User: The target is the quinate/shikimate 5-dehydrogenase/glutamyl-tRNA reductase domain-containing protein from an Ignavibacteriota bacterium.

Target sequence: MGSGKQSLSGVAYQLIKEVIKKEDAITIVGVNESTKIIAEKLNQSGFTNLNFVNRTLYKAEELAEKYSGTAYCLDRIEDPLAKSKCLFSCTGSPKYVITSDLLKNIYDKTNYPELIIDMAIPRDIDTEGINEDIKIFNLEGLKFYLEKQKENISSDLSIAEKIIEDEANVFEVWSEAQKDDAFAPFAEKMELMRQQLIDETNAQFSEDEFQLIDKFSRSLIHRLKAIVNQALRTNANQKKAS

Starting minibinder: MSSKERRIKQIEERIDELFDEIGDLVEELKKASSPEEKEELAEEIVMKAFLIIELFVLLVKVASQ

Structure prediction before any mutation:
């Protein structure tokens, strides 16, 4: 997640403050840089009723503990959503996480949500045919909103250009690091997780059994590094050829 | 088929499913155009790989009982 999403997260936060009261419930779907930024800004501003939803429950529980909120697994999304005036979503899902049928059913019973913010690409939320009174902002809408705000403060155009330029510079540096060895940070994470698992289970197994687990896990990580790096090089070659 | 053999077979089938899912994610990674998409896919691959390792540990434990 780059600093450009942090700027749009700031816009999303301002929209929430304009529409939602501090005591109103807000559902935040996904655990990443954008949702962490939103959660922090909301918490600092006195929003006390935060619901955190994630496919992996323990990640939602970590945010809920930090911000005194409530955690839900994604398959339980109806529960917090039925109580929340605002739905904020940013996940890595390639498919809709929230269907229009679900939103319609909840709205018919509750008149909630009143505000939907979807920062995901592809979008997390299917808003086709939902009630027109619901305010909907996707990533494109947030960019448009930010540009409209800057027009009203024309003396700050250089500030807007600097923000955009700063985001491009941060992204460019991040991209260069990925070109050198894009999978290395993830491979290091996998090795640390593997070693921790091995250490936790070492006493449960004979030396022969331990060697099987150690060999298998090392081989899996090695093969995945090769497969993922090859997939990333294929994308780079496609960009170069175009 | 014994209870032990059933458990081993179930664990092996789940591991095979996870390998297939990783294969699908790798194909998505080849098509991904944004760094955010690439990062999300790589993270998902990592989590599924870790689950495979946990299941293999369980497989060895069941097989050794």
């Amino acid at each position: 997640m780059g600093s450009g999403k942090q700027s749009l997260s700031g816009v999303a936060y301002q929209l929430i403050k304009e529409v939602i009261k501090k005591e109103d419930a807000i559902t935040i779907v996904g655990v990443n840089e954008s949702t962490k930024i939103i959660a922090e800004k909301l918490n600092q501003s006195g929003f006390t009723n935060l619901n955190f939803v994630n496919r992996t429950l323990y990640k939602a529980e970590e945010l809920a503990e930090k911000y005194s909120g409530t955690a839900y697994c994604l398959d339980r999304i109806e529960d917090p959503l039925a109580k929340s005036k605002c739905l904020f979503s940013c996940t890595g899902s390639p498919k809709y996480v929230i269907t229009s049928d679900l939103l319609k059913n909840i709205y018919d019973k509750t008149n909630y949500p009143e505000l939907i913010i979807d920062m995901a690409i592809p979008r997390d939320i299917d808003t086709e045919g939902i009630n027109e009174d619901i305010k909907i902002f996707n990533l494109e809408g947030l960019k448009f909103y930010l540009e409209k705000q800057k027009e009203n403060i024309s003396s700050d155009l250089s500030i807007a250009e600097k923000i955009i330029e700063d985001e491009a510079n941060v992204f460019e540096v991040w991209s260069e690091a990925q070109k050198d060895d894009a999978f290395a940070p993830f491979a290091e994470k996998m090795e640390l997780m593997r070693q921790q698992l091995i250490d936790e289970t070492n006493a449960q197994f004979s030396e022969d059994e331990f060697q099987l687990i150690d060999k298998f896990s090392r081989s899996l990580i090695h093969r995945l590094k090769a497969i993922v790096n090859q997939a990333l090089r294929t994308n780079a070659n496609q960009k170069k050829a175009s | 088929m014994s209870s032990k053999e059933r458990r081993i077979k179930q664990i092996e089938e789940r591991i095979d499913e996870l390998f297939d899912e990783i294969g699908d994610l790798v194909e998505e990674l080849k098509k991904a155009s944004s760094p955010e998409e690439k990062e999300e896919l790589a993270e998902e691959i990592v989590m599924k790989a870790f689950l495979i390792i946990e299941l293999f540990v369980l497989l060895v434990k069941v097989a050794s009982q």

Model: All structures here are modelled, and binding outcomes are predicted from them rather than measured.

User: What happens to the binder with valine in place of Phe19, threonine in place of Lys30, isoleucine in place of Pro35 and glutamine in place of Met47?

Model: Computed binding goes down, so the starting design remains the baseline. Neither has a reliable placement on the target, so contacts cannot explain why.

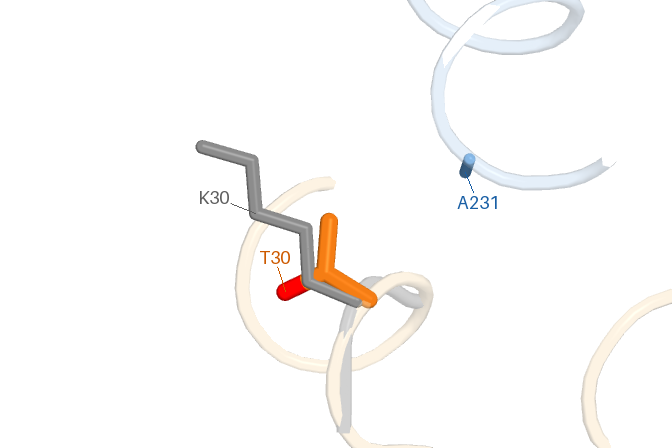
Threonine in place of Lys30 near target Ala231, with the old side chain gray, the new orange and target residues blue. Here and below, any dashes link polar atoms that lie close in one sampled model; some don't hold up in repeat predictions, and the text doesn't count them.

User: And leucine in place of Phe56?

Model: This mutant underperforms in silico. The second helix loses an aromatic ring, but how the binder docks remains uncertain.

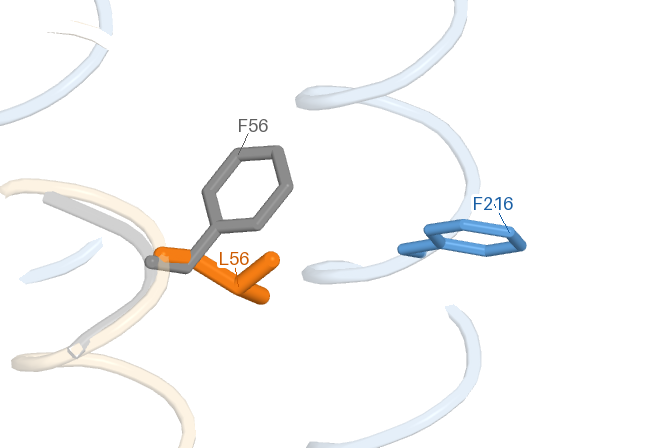
Leucine in place of Phe56, with target Phe216.

User: Valine in place of Phe19, isoleucine in place of Leu29, serine in place of Lys30 and glutamine in place of Glu39?

Model: Computed binding is about level, still without a dependable pose. The baseline stays.

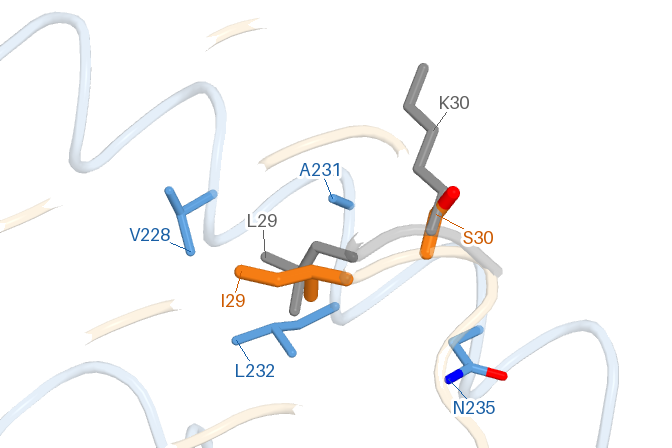
Isoleucine in place of Leu29 and serine in place of Lys30, with target Val228, Ala231, Leu232 and Asn235.

User: Lysine in place of Val46, isoleucine in place of Phe50 and methionine in place of Phe56?

Model: The mutant is inferior by the score. All three swaps lie on the second helix, with no trustworthy contacts to interpret.

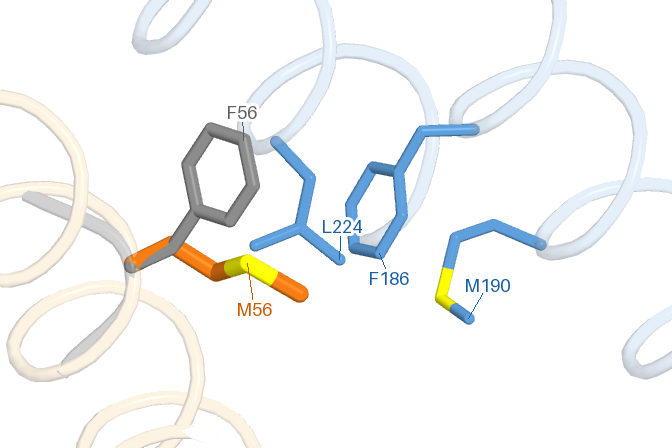
Methionine in place of Phe56, with target Phe186, Met190 and Leu224.

User: Asparagine in place of Phe19, methionine in place of Ile22 and aspartate in place of Ser33?

Model: Computed binding goes down. These swaps in the first helix and the loop leave the docking unresolved.

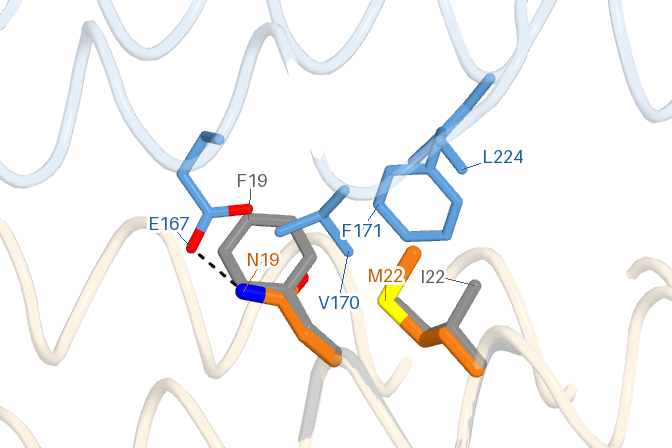
Asparagine in place of Phe19 and methionine in place of Ile22, with target Glu167, Val170, Phe171 and Leu224.

User: What about valine in place of Ala42?

Model: It outperforms the start in silico and becomes the baseline. A credible pose appears, with Val42 on the second helix resting against target Phe183, Phe186 and Val228. Its two extra methyl groups probably reach a hydrophobic patch that alanine cannot fill.

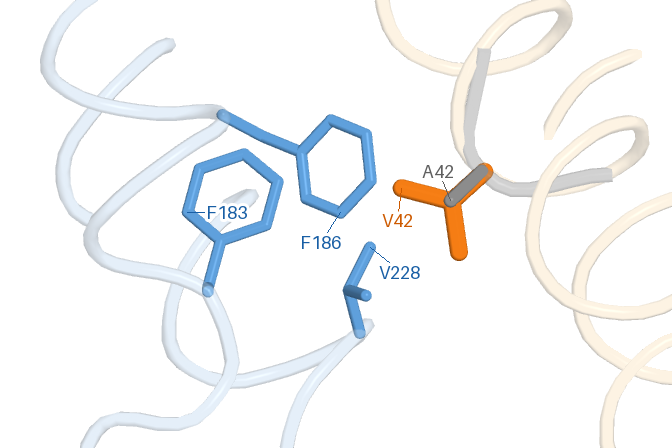
Valine in place of Ala42, with target Phe183, Phe186 and Val228.

User: Leucine in place of Val42, tyrosine in place of Glu43 and glycine in place of Ala49?

Model: Computed binding goes up, and all three carry forward. Leu42 keeps target Phe186 and Val228 while trading Phe183 for Ala182. Tyr43 only grazes target Lys189, whereas glutamate lay against Phe186, and Gly49, like alanine, makes little contact. The binder shifts, bringing its Ile22 onto target Leu224, which its Ile45 leaves, and its Leu59 onto target Leu157. No single swap can be credited.

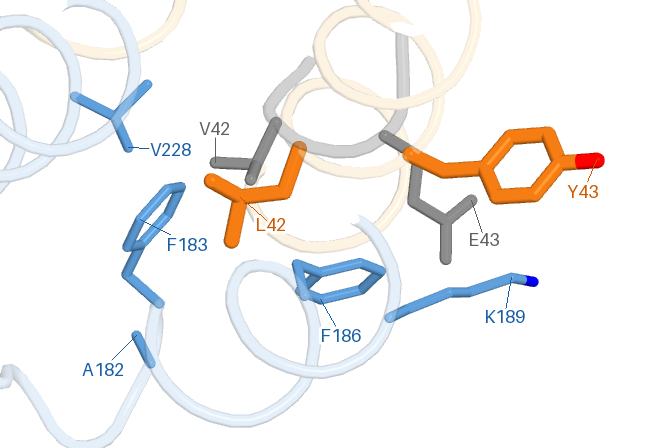
Leucine in place of Val42 and tyrosine in place of Glu43, with target Ala182, Phe183, Phe186, Lys189 and Val228.

User: Lysine in place of Glu12, tyrosine in place of Lys31 and glutamate in place of Tyr43?

Model: This mutant is superior by the score and becomes the baseline. As the pose adjusts, three marginal contacts firm up. On the first helix, Lys12 forms a salt bridge with target Asp156, and Tyr31 leans on target Gln238. The restored Glu43 pairs with target Lys189. Complementary charges plausibly contribute, though the swaps are not separated.

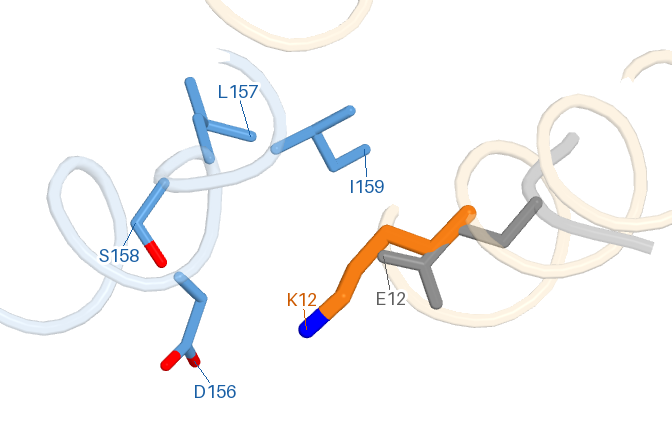
Lysine in place of Glu12, with target Asp156, Leu157, Ser158 and Ile159.

User: Isoleucine in place of both Phe50 and Val57?

Model: Computed binding goes up, giving a new baseline. Ile50 meets target Met190 and Met193, where phenylalanine met Met193 and Leu197. Ile57 adds target Thr201 to Phe205 and Ile213. The binder resettles, its Leu42 and Val46 gaining target Phe183 while some nearby contacts lapse. Together the swaps may seat the second helix more snugly.

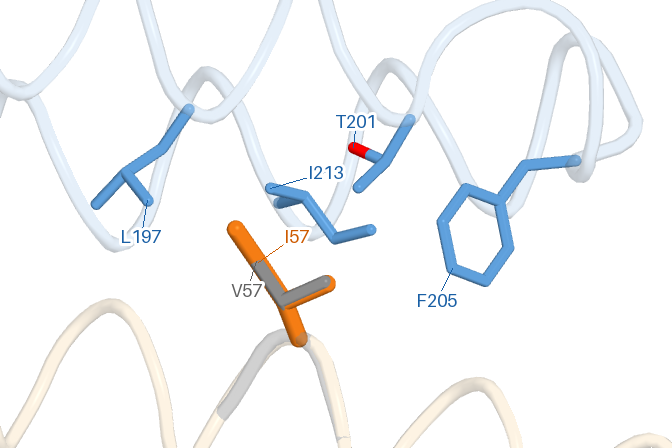
Isoleucine in place of Val57, with target Leu197, Thr201, Phe205 and Ile213.

User: Serine in place of Glu27, leucine in place of Ile50 and arginine in place of Ser64?

Model: The mutant underperforms in silico and is dropped. Position 27 has no lasting contact either way, and Leu50 loses target Met190. Arg64 gains a salt bridge to target Glu209, packing with Phe205 and a hydrogen bond to the Gln204 backbone. These gains at the helix end may not repay the lost central packing and altered pose.

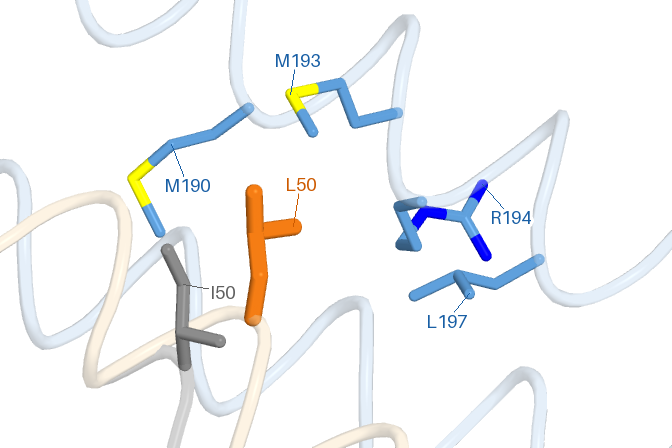
Leucine in place of Ile50, with target Met190, Met193, Arg194 and Leu197.

User: How does tyrosine in place of Leu29 fare?

Model: It is inferior by the score. Leu29, late in the first helix, fits against target Ala231 and Leu232, and its backbone hydrogen-bonds to Asn235. Tyrosine touches target Val228 and Leu232 but loses that bond, and binder Tyr31 and Ala32 lose contacts too. The bulky ring seems to displace this end of the helix.

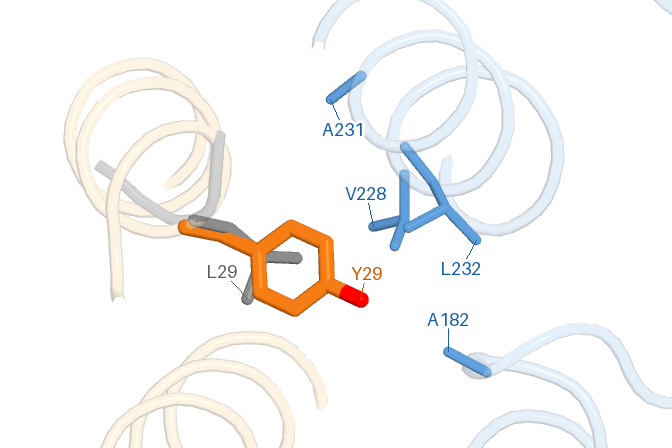
Tyrosine in place of Leu29, with target Ala182, Val228, Ala231 and Leu232.

User: Tyrosine in place of both Glu13 and Val46, phenylalanine in place of Glu54 and arginine in place of Ile57?

Model: Computed binding goes down sharply. Position 13 loses its salt bridge to target Lys150, position 46 trades target Phe183 for Lys189, and position 54 leaves target Leu197. Arg57 retains isoleucine's partners and adds hydrogen bonds and a salt bridge to target Glu200. The losses, or charge crowded against a nonpolar patch, may outweigh those additions.

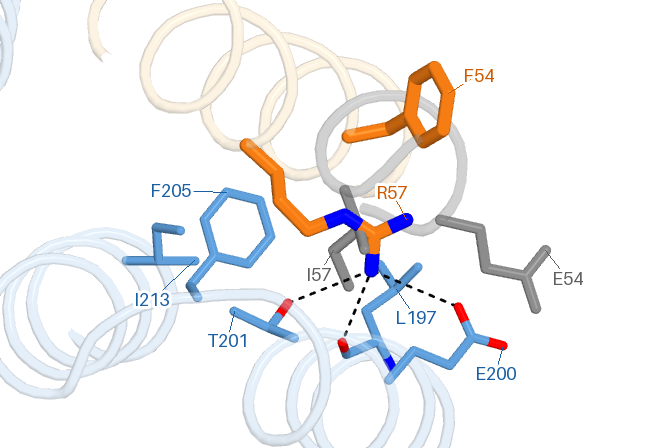
Arginine in place of Ile57 and phenylalanine in place of Glu54, with target Leu197, Glu200, Thr201, Phe205 and Ile213.

User: Serine in place of Ala32, with arginine in place of both Leu42 and Glu43?

Model: This mutant is far inferior by the score and cannot be placed reliably. In the baseline, the backbone of loop residue Ala32 bonds to target Asn235, Leu42 covers target Phe183 and Phe186, and Glu43 also touches Phe186. Arginines probably suit neither that greasy surface nor the nearby target Lys189.

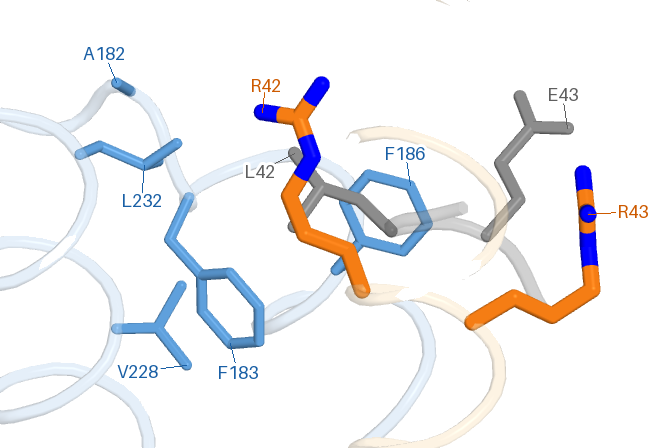
Arginine in place of Leu42 and Glu43, with target Ala182, Phe183, Phe186, Val228 and Leu232.

User: And methionine in place of Phe19?

Model: Computed binding is essentially unchanged, so Phe19 stays. Both side chains reach target Leu220 from the first helix, suggesting that an aromatic ring is optional here. A new hydrogen bond from binder Lys12 to the target Asp156 backbone brings no clear benefit.

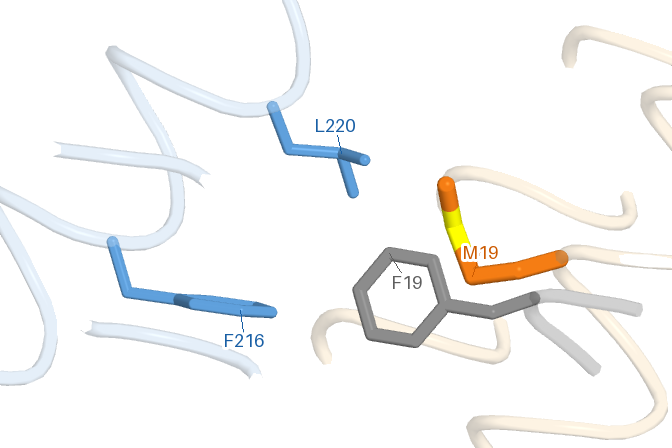
Methionine in place of Phe19, with target Phe216 and Leu220.

User: Glutamine in place of Glu13, threonine in place of Val26, histidine in place of Leu29 and leucine in place of Phe56?

Model: It underperforms heavily in silico, and its pose becomes uncertain. The swaps remove the charge facing target Lys150, put polar groups where the baseline meets target Ile227, Ala231 and Leu232, and shrink the side chain spanning target Leu157, Leu212, Ile213 and Phe216. Any of these could contribute.

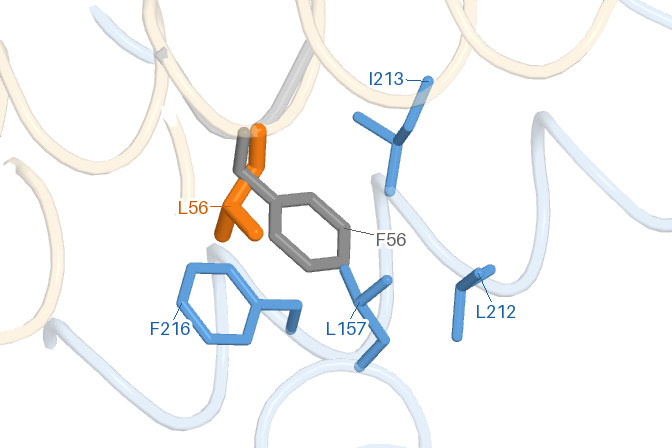
Leucine in place of Phe56, with target Leu157, Leu212, Ile213 and Phe216.

User: Isoleucine in place of Lys38, phenylalanine in place of Leu42, tyrosine in place of Lys48 and lysine in place of Glu54?

Model: Computed binding goes up, and this becomes the baseline. Phe42 keeps target Phe183 and Phe186 and adds Ala182, Val228 and Leu232. Ile38 removes a positive charge near target Lys239, though neither it nor Tyr48 holds a steady contact. Lys54 lies against target Leu197, as glutamate did, and binder Glu43 regains its salt bridge in the shifted pose. Fuller packing and less repulsion may both help.

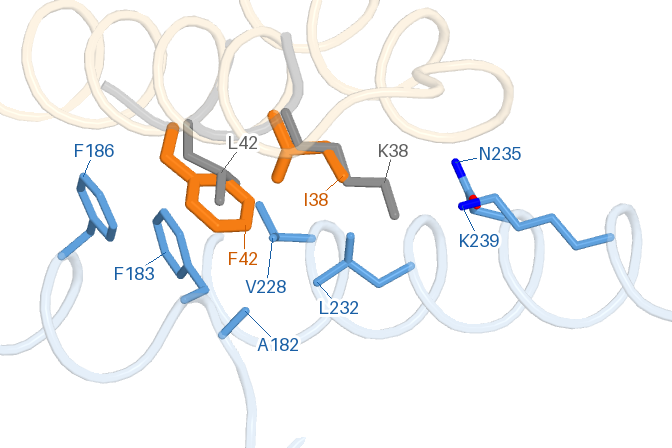
Phenylalanine in place of Leu42 and isoleucine in place of Lys38, with target residues including Phe183, Phe186, Leu232 and Lys239.

User: What about valine in place of Phe42?

Model: The mutant is inferior by the score, so Phe42 stays. Valine retains only target Phe186, while binder Glu39 loses that same ring and Glu43 loses its salt bridge. This lone swap supports the idea that the patch rewards a large hydrophobic side chain.

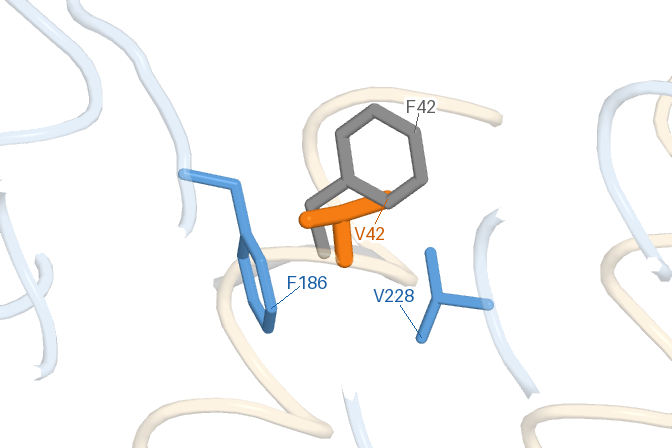
Valine in place of Phe42, with target Phe186 and Val228.

User: Which design is best overall?

Model: The baseline carrying Phe42 is far superior to the start by the score, and its interface is confidently predicted.

Its sequence: MSSKERRIKQIKERIDELFDEIGDLVEELKYASSPEEIEELFEEIVMYGILIIKLFILLVKVASQ

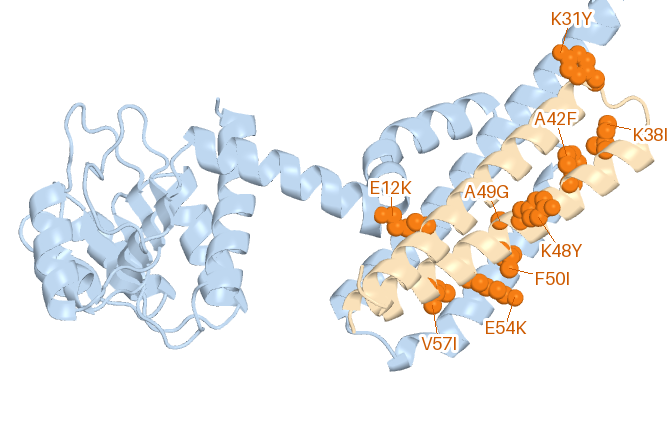
The whole final complex, with the target pale blue, the binder pale orange and side chains that differ from the start as orange spheres.

User: What does this target want from a binder?

Model: The predictions favor a long hydrophobic face against the target's helices. The clearest preferences are phenylalanine at binder position 42, among target Phe183, Phe186 and Val228, and leucine over tyrosine at 29, where the binder backbone bonds to target Asn235. Binder Val46, Ile50, Ile53, Phe56, Ile57 and Val60 extend the face along the second helix. On the first, Ile22, Val26 and either phenylalanine or methionine at 19 supply nonpolar packing. Many of these positions are never tested alone.

At the edges, the predictions lean toward compatible charges, such as Glu43 opposite target Lys189 and a neutral residue 38 near target Lys239. They disfavor shrinking residues 42 or 56, and combinations that put charged or polar groups into the hydrophobic face, even when new salt bridges form.